User: The target is the molybdopterin synthase sulfur carrier subunit from Thermoprotei: MKITILFFATLRDKFGKEKTVKLNRNSTRLIEVISKVDGLKEEIVEGGSIKKMYKILVNGINVEFLDKLDTLVRDGDEICIFPPAGGG

The starting nanobody, numbered sequentially along its chain: QVQLQESGGGLVQAGSSLRLACAATGSSVHLFIMGWYRQAPGKQRGMVAIINDNGRTPYADSVKGRFTISRDNAKNTVYLQMNSLKPEDTATYYCHAPAYNDDSDDDYLLEYWGQGTQVTVSS

Folding the sequences together gives this model.
Amino acid sequence: MKITILFFATLRDKFGKEKTVKLNRNSTRLIEVISKVDGLKEEIVEGGSIKKMYKILVNGINVEFLDKLDTLVRDGDEICIFPPAGGG
Amino acid sequence: QVQLQESGGGLVQAGSSLRLACAATGSSVHLFIMGWYRQAPGKQRGMVAIINDNGRTPYADSVKGRFTISRDNAKNTVYLQMNSLKPEDTATYYCHAPAYNDDSDDDYLLEYWGQGTQVTVSS
Repeated sequence: MKITILFFATLRDKFGKEKTVKLNRNSTRLIEVISKVDGLKEEIVEGGSIKKMYKILVNGINVEFLDKLDTLVRDGDEICIFPPAGGG
Repeated sequence: QVQLQESGGGLVQAGSSLRLACAATGSSVHLFIMGWYRQAPGKQRGMVAIINDNGRTPYADSVKGRFTISRDNAKNTVYLQMNSLKPEDTATYYCHAPAYNDDSDDDYLLEYWGQGTQVTVSS
């Protein structure tokens, strides 16, 4: 499967605007996709949870309304990651 | 600042239809995604339907085949056509728009919510 990750704000400086993750499966958990991008898990995950004030959307749905890091993702899904408000 | 204003709620009988509208007004930001969420008393707020720029329109399983989301980009308005309403659809319906500015030092996700519109479906 192929997953697209879009990065916003200051995350673009670290990860670029977009990353593609390819996996040999039909579906996986969001955390597994995050773990495939070098440095991303350390940036946005702490203690098995999404760091406070980070927002992750799967196909436009904030994962807080789904299963958070356990949210199932499938081929062609789009993930958007937003960092906390800058400095403020 | 973006303001979201819902309209179209009311009290109806089971099997009826309603059409909700959400107009977005205010400062020009990119409204990448718009959607409807609902909350019944004693329940958590849940997704109903989302419309985004990539052409996907996810629906909650409980409303698939009965509800249709659509968008008028010229008016910055999203609609929810609710057919075959059930008592279980009784809730406050909230319009939601995450927004971002992709060319700013402070461009983070801004989450805009409407004040909500009540939908009550009696048996």

Model: All structures and binding outcomes here come from a prediction model, and none is measured experimentally.

User: Round 1 swaps the binder's Asn52Lys and Leu109Tyr. Asn52 grazes the target's Asn59, while Leu109 rests against its Lys55, Leu57 and Phe82. What happens?

Model: The pair is predicted to be harmful. The binder has no reliable placement, so its new contacts are unknown. The starting design remains the template.

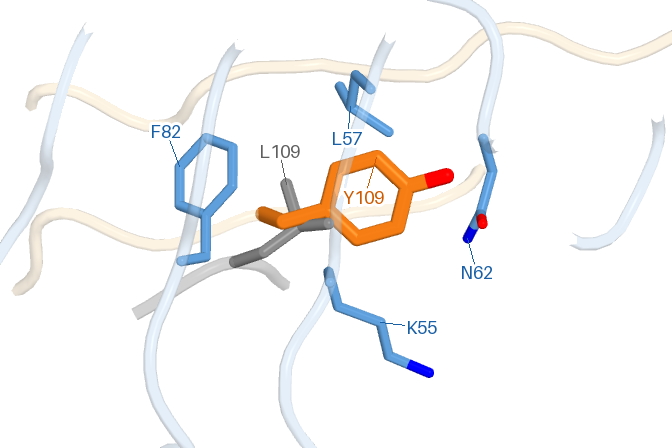
Leu109Tyr near Lys55, Leu57 and Phe82, with the old side chain gray, the new one orange and target residues blue. Dashes in these pictures mark polar contacts in a single prediction; only those that persist from model to model count as bonds in the text.

User: What about Asn52Met, Pro58Asn and Ser104Glu? Pro58 lies against the target's Ile61, and Ser104 has no lasting contact.

Model: This comes out behind in the prediction, with no settled pose. Polar asparagine may be a poor partner for that hydrophobic isoleucine.

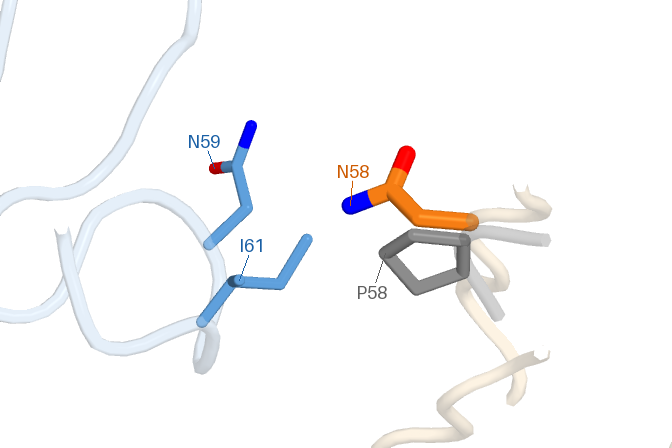
Pro58Asn near the target's Asn59 and Ile61.

User: Round 3 tries Ile50Thr, Asn52Tyr and Glu111Asp. Ile50 touches the target's Ile61, while Glu111 forms a salt bridge to its Lys55 and a hydrogen bond to Asn62.

Model: The set is predicted to be damaging, and the pose is uncertain. The shorter aspartate might struggle to reach Lys55, though no swap is isolated.

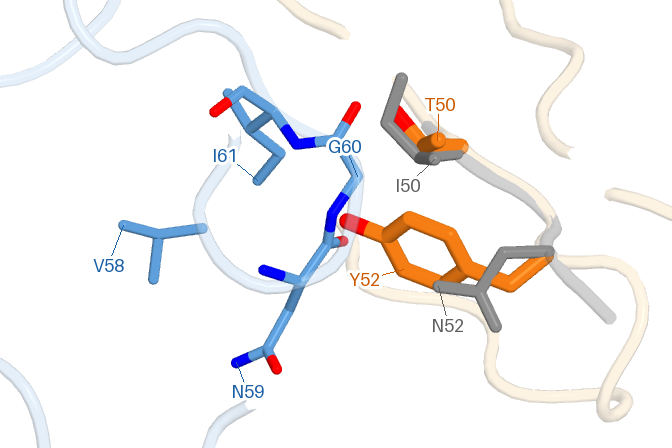
Asn52Tyr and Ile50Thr, overlaid on the template's pose, near the target's Asn59 and Ile61.

User: And Asn54Phe with Leu109Ile? Asn54 has no regular partner, unlike Leu109 on the target's Leu57 and Phe82.

Model: These are predicted to be harmful and leave no dependable pose. Isoleucine branches closer to the backbone, which could disturb the fit.

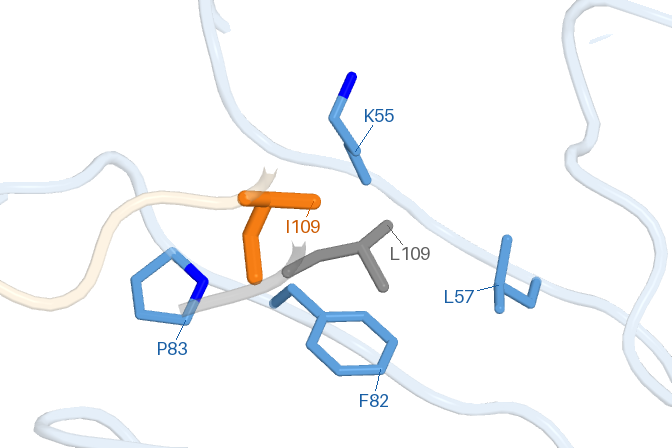
Leu109Ile near the target's Lys55, Leu57 and Phe82.

User: Round 5 combines Tyr100Ile, Asp107Val and Leu109Val in CDR3. Tyr100 meets the target's Phe8 and Phe82, and Asp107 its Ala9.

Model: The trio comes out behind in the prediction. Without a trustworthy pose the cause is unclear, though shrinking both 100 and 109 may leave Phe82 poorly covered.

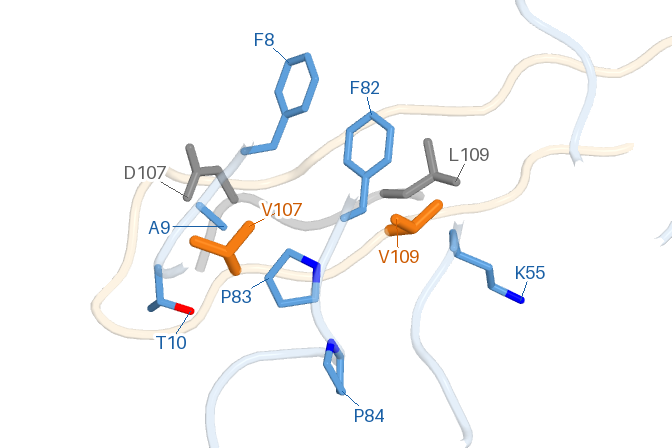
Asp107Val and Leu109Val, overlaid on the template's pose, near the target's Ala9 and Phe82.

User: How do Phe32Asn, Ile50Ser and Tyr100Leu fare? Phe32 makes no steady contact, Ile50 touches the target's Ile61, and Tyr100 both phenylalanines.

Model: They are predicted to be harmless, finishing about level, so the template stays. Ser50 still meets Ile61, Leu100 keeps only Phe82, and Asp107 leaves Ala9. Position 100 apparently can do without a ring.

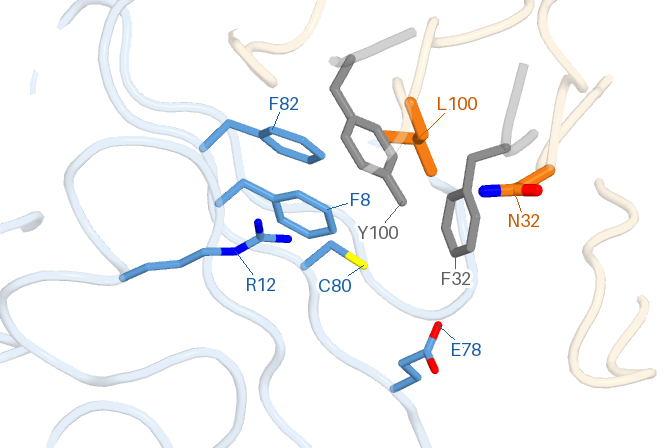
Tyr100Leu and Phe32Asn with the target's Phe8 and Phe82.

User: Round 7 brings Ile33Asp, Tyr108Asp and Glu111Asn. The old residues contact the target's Gly60, Ala85, and Lys55 with Asn62, respectively.

Model: The prediction puts this behind, with no clear binding position. Placing charges at two packing sites while neutralizing Lys55's partner is a plausible cause.

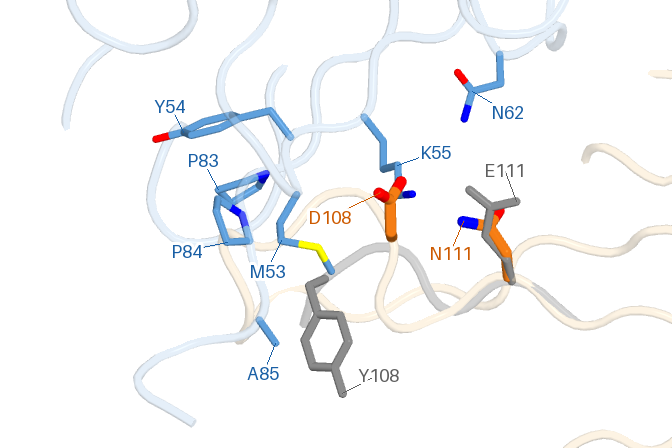
Tyr108Asp and Glu111Asn, overlaid on the template's pose, near the target's Lys55, Asn62 and Ala85.

User: What of Tyr100Phe and Leu109Phe, where both old residues touch the target's Phe82?

Model: They are predicted to be damaging. No convincing pose emerges to explain why, so matching aromatics with aromatics seems insufficient by itself.

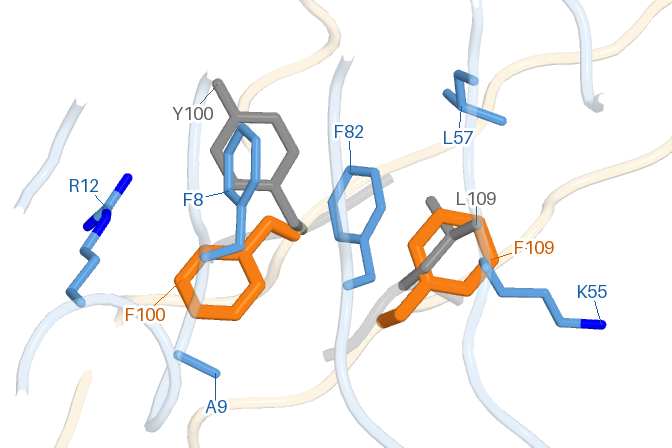
Tyr100Phe and Leu109Phe near the target's Phe8, Leu57 and Phe82.

User: Round 9 has Ile33Glu, Tyr100Ile and Asp107Ser, replacing residues that touch the target's Gly60, its two phenylalanines and its Ala9.

Model: This is predicted to be harmful, and the placement is unresolved. Both variants with an acid at 33 trail, hinting that charge is unwelcome beside Gly60.

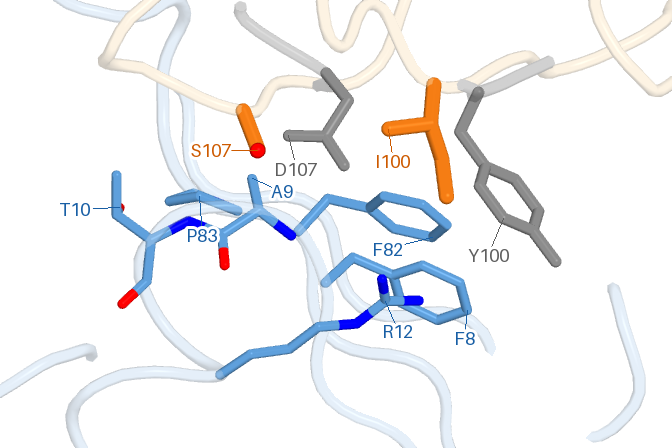
Asp107Ser and Tyr100Ile, overlaid on the template's pose, near the target's Phe8, Ala9 and Phe82.

User: And Asp107Arg with Glu111Asp? These sites contact the target's Ala9, and its Lys55 and Asn62.

Model: The pair falls behind in the prediction, lacking a credible pose. Arginine might repel the target's nearby Arg12, or shortening 111 may be the cost.

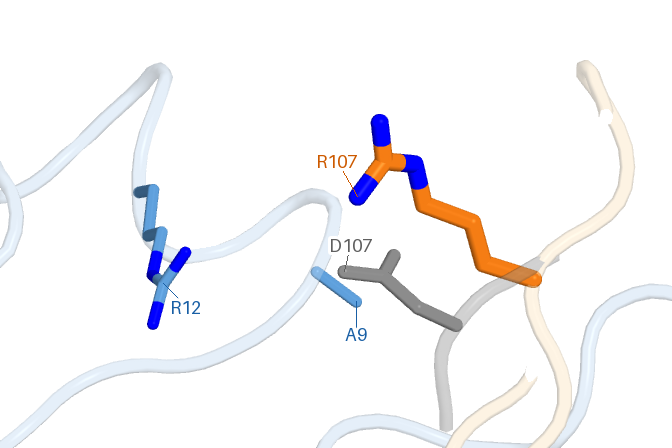
Asp107Arg near the target's Ala9 and Arg12.

User: Round 11 tries Ile50Val, Pro58Ile and Asp107Gly. Ile50 and Pro58 both touch the target's Ile61, and Asp107 its Ala9.

Model: This comes out far ahead in the prediction and becomes the template. Val50 and Ile58 both contact Ile61, and Ile58 adds the target's Asn59. Gly107 only brushes Phe8, Ala9 and Phe82, while Glu111 loses its salt bridge. Better hydrophobic fit around Ile61 or a more flexible CDR3 could be responsible.

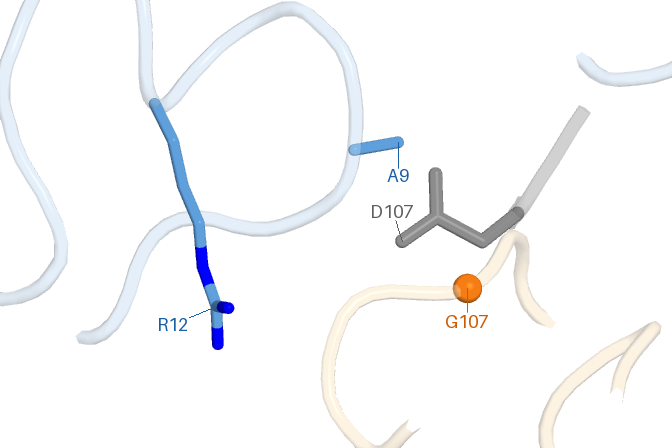
Asp107Gly near the target's Ala9 and Arg12.

User: Round 12 makes Pro98Ala, Tyr100Ile and Leu109Tyr. Pro98 touches the target's Leu57, Tyr100 its Phe8 and Phe82, and Leu109 its Lys55, Leu57 and Phe82.

Model: The set is predicted to be advantageous and is carried forward. The pose shifts: Ala98 leaves the target, Ile100 reaches Leu57 plus both phenylalanines, and Tyr109 keeps all three partners. The binder's Met47 gains a backbone hydrogen bond with the target's Phe65 and contact with Leu66, and its Asp102 pairs with Arg12. Contacts from Ile33 to Gly60, Ile58 to Asn59 and Tyr108 to Ala9 disappear.

Ile100 and Tyr109 each appeared in losing variants, so their value probably depends on their surroundings. Smaller residues at 98 and 100 may make room for the tyrosine.

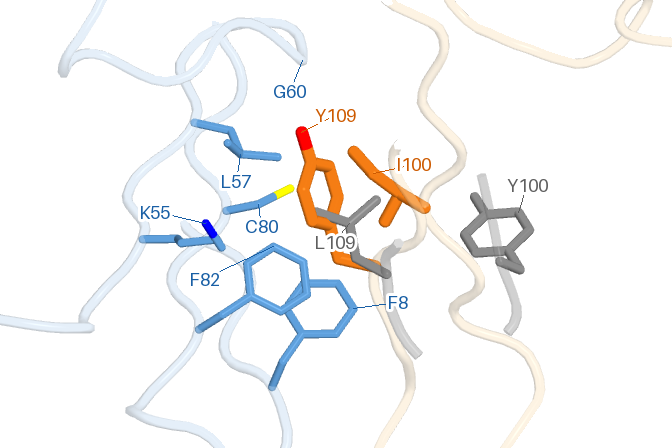
Tyr100Ile and Leu109Tyr near the target's Phe8, Leu57 and Phe82, with the old binder overlaid on the new pose.

User: What about Val50Ile, Ile58Asn and Glu111Ser? Val50 and Ile58 touch the target's Ile61, and in this template Glu111 again pairs with its Lys55.

Model: They are predicted to be severely damaging, so the template stands. Ile50 keeps Ile61, but Asn58 and Ser111 lose their contacts, and Met47 loses its backbone bond. Giving up hydrophobic cover and a charge pair together probably hurts.

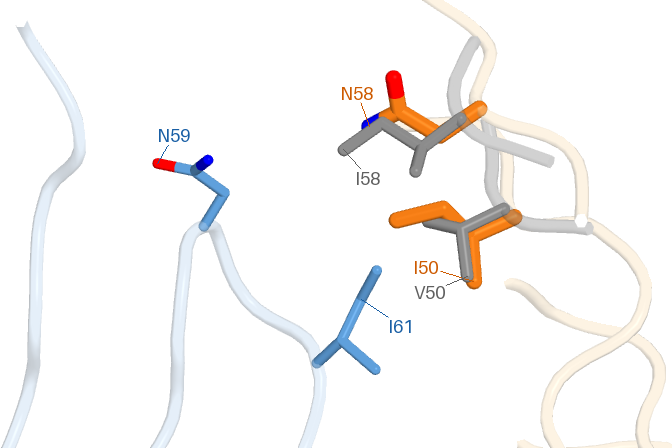
Val50Ile and Ile58Asn near the target's Asn59 and Ile61.

User: Round 14 pairs Asn52Tyr with Asn54Asp. Neither asparagine steadily touches the target.

Model: The pair is predicted to be helpful and gives the new template. Tyr52 lies against the target's Asn59 and hydrogen bonds to its backbone. Asp54 has no lasting contact, and Met47 slips off the target's Ile61. Tyrosine's reach is a likely contributor, though it is not isolated and did not rescue round 3.

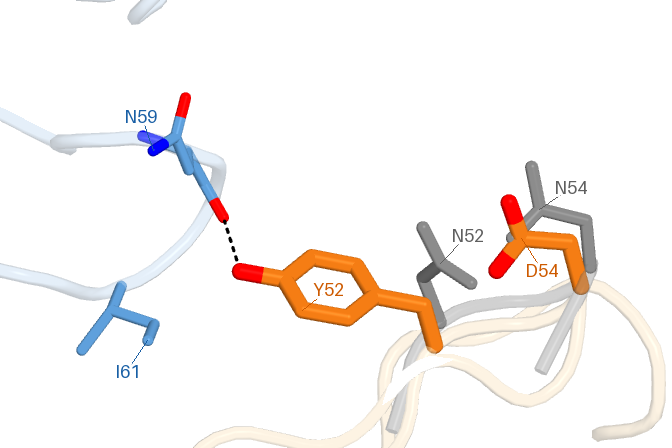
Asn52Tyr and Asn54Asp near the target's Asn59 and Ile61.

User: And Ile100Val, Asp102Asn and Tyr109Trp? Here Ile100 touches the target's Phe8 and Leu57, Asp102 its Phe8, and Tyr109 its Lys55, Leu57 and Phe82.

Model: This comes out behind in the prediction and is dropped. Val100 trades Leu57 for Phe82. Asn102 keeps Phe8 and adds hydrogen bonds to the target's Arg12 and Lys17, the latter through backbone. Trp109 retains its partners, but Glu111's salt bridge breaks. The larger ring may crowd Lys55, offsetting the added bonds.

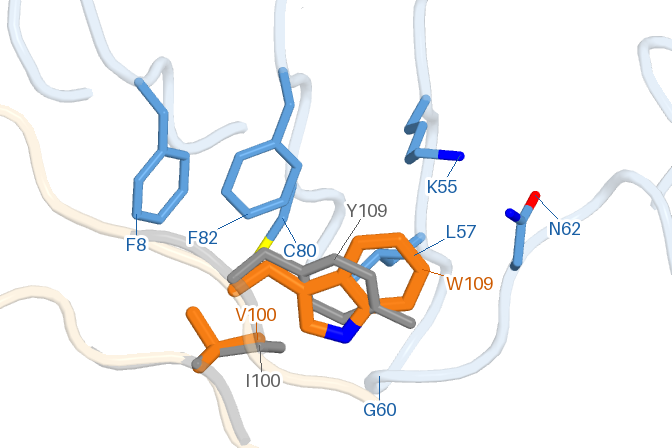
Ile100Val and Tyr109Trp near the target's Phe8, Lys55, Leu57 and Phe82.

User: Round 16 tries Tyr52Phe, Tyr108Gln and Tyr109Pro. Tyr52 bonds to the target's Asn59, Tyr108 skims its Phe8 and Phe82, and Tyr109 covers Lys55, Leu57 and Phe82.

Model: These are predicted to be very harmful, with no reliable pose left. Phenylalanine lacks tyrosine's hydrogen-bonding hydroxyl, while proline removes a broad packing surface and may bend CDR3.

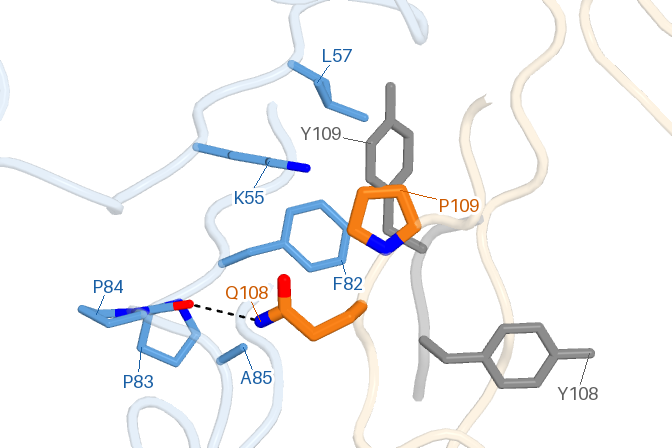
Tyr109Pro and Tyr108Gln near the target's Lys55, Leu57 and Phe82.

User: Which design is best overall?

Model: The round 14 template, far ahead of the start in the prediction and with a confidently modelled interface: QVQLQESGGGLVQAGSSLRLACAATGSSVHLFIMGWYRQAPGKQRGMVAVIYDDGRTIYADSVKGRFTISRDNAKNTVYLQMNSLKPEDTATYYCHAAAINDDSDDGYYLEYWGQGTQVTVSS

It carries Ile50Val, Asn52Tyr, Asn54Asp, Pro58Ile, Pro98Ala, Tyr100Ile, Asp107Gly and Leu109Tyr.

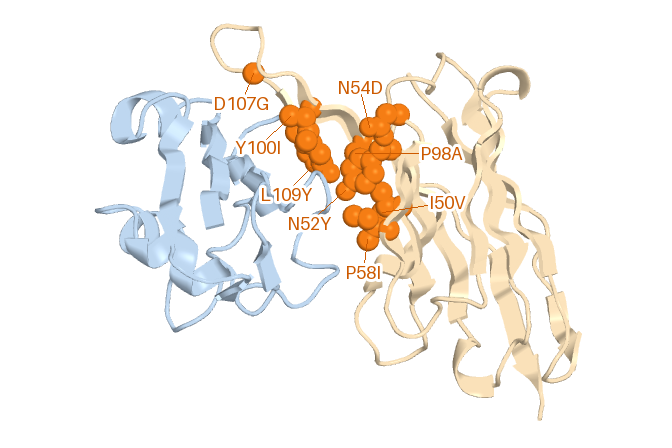
The final complex, with the target pale blue, the binder pale orange and changed side chains as orange spheres.

User: What does this target want from a binder?

Model: The predictions favor hydrophobic cover over the target's Phe8, Leu57 and Phe82, supplied by Ile100 and Tyr109 alongside small residues at 98 and 107. Glutamate at 111 complements the target's Lys55, and the backbone of binder residues 104 to 106 hydrogen bonds to its Arg12 and Ala9.

In CDR2, they favor Val50 against the target's Ile61, a hydrophobic residue at 58, and Tyr52 bonding to its Asn59 backbone. The framework's Tyr37, Arg45, Met47 and Trp113 engage the target's Phe65, and Gln44 bonds to its Lys68.

They disfavor combinations with acids at 33, asparagine at 58, proline or tryptophan at 109, or any tested replacement of Glu111. Swaps always came in groups, so these preferences are inferences, and a residue that trails in one setting can suit another.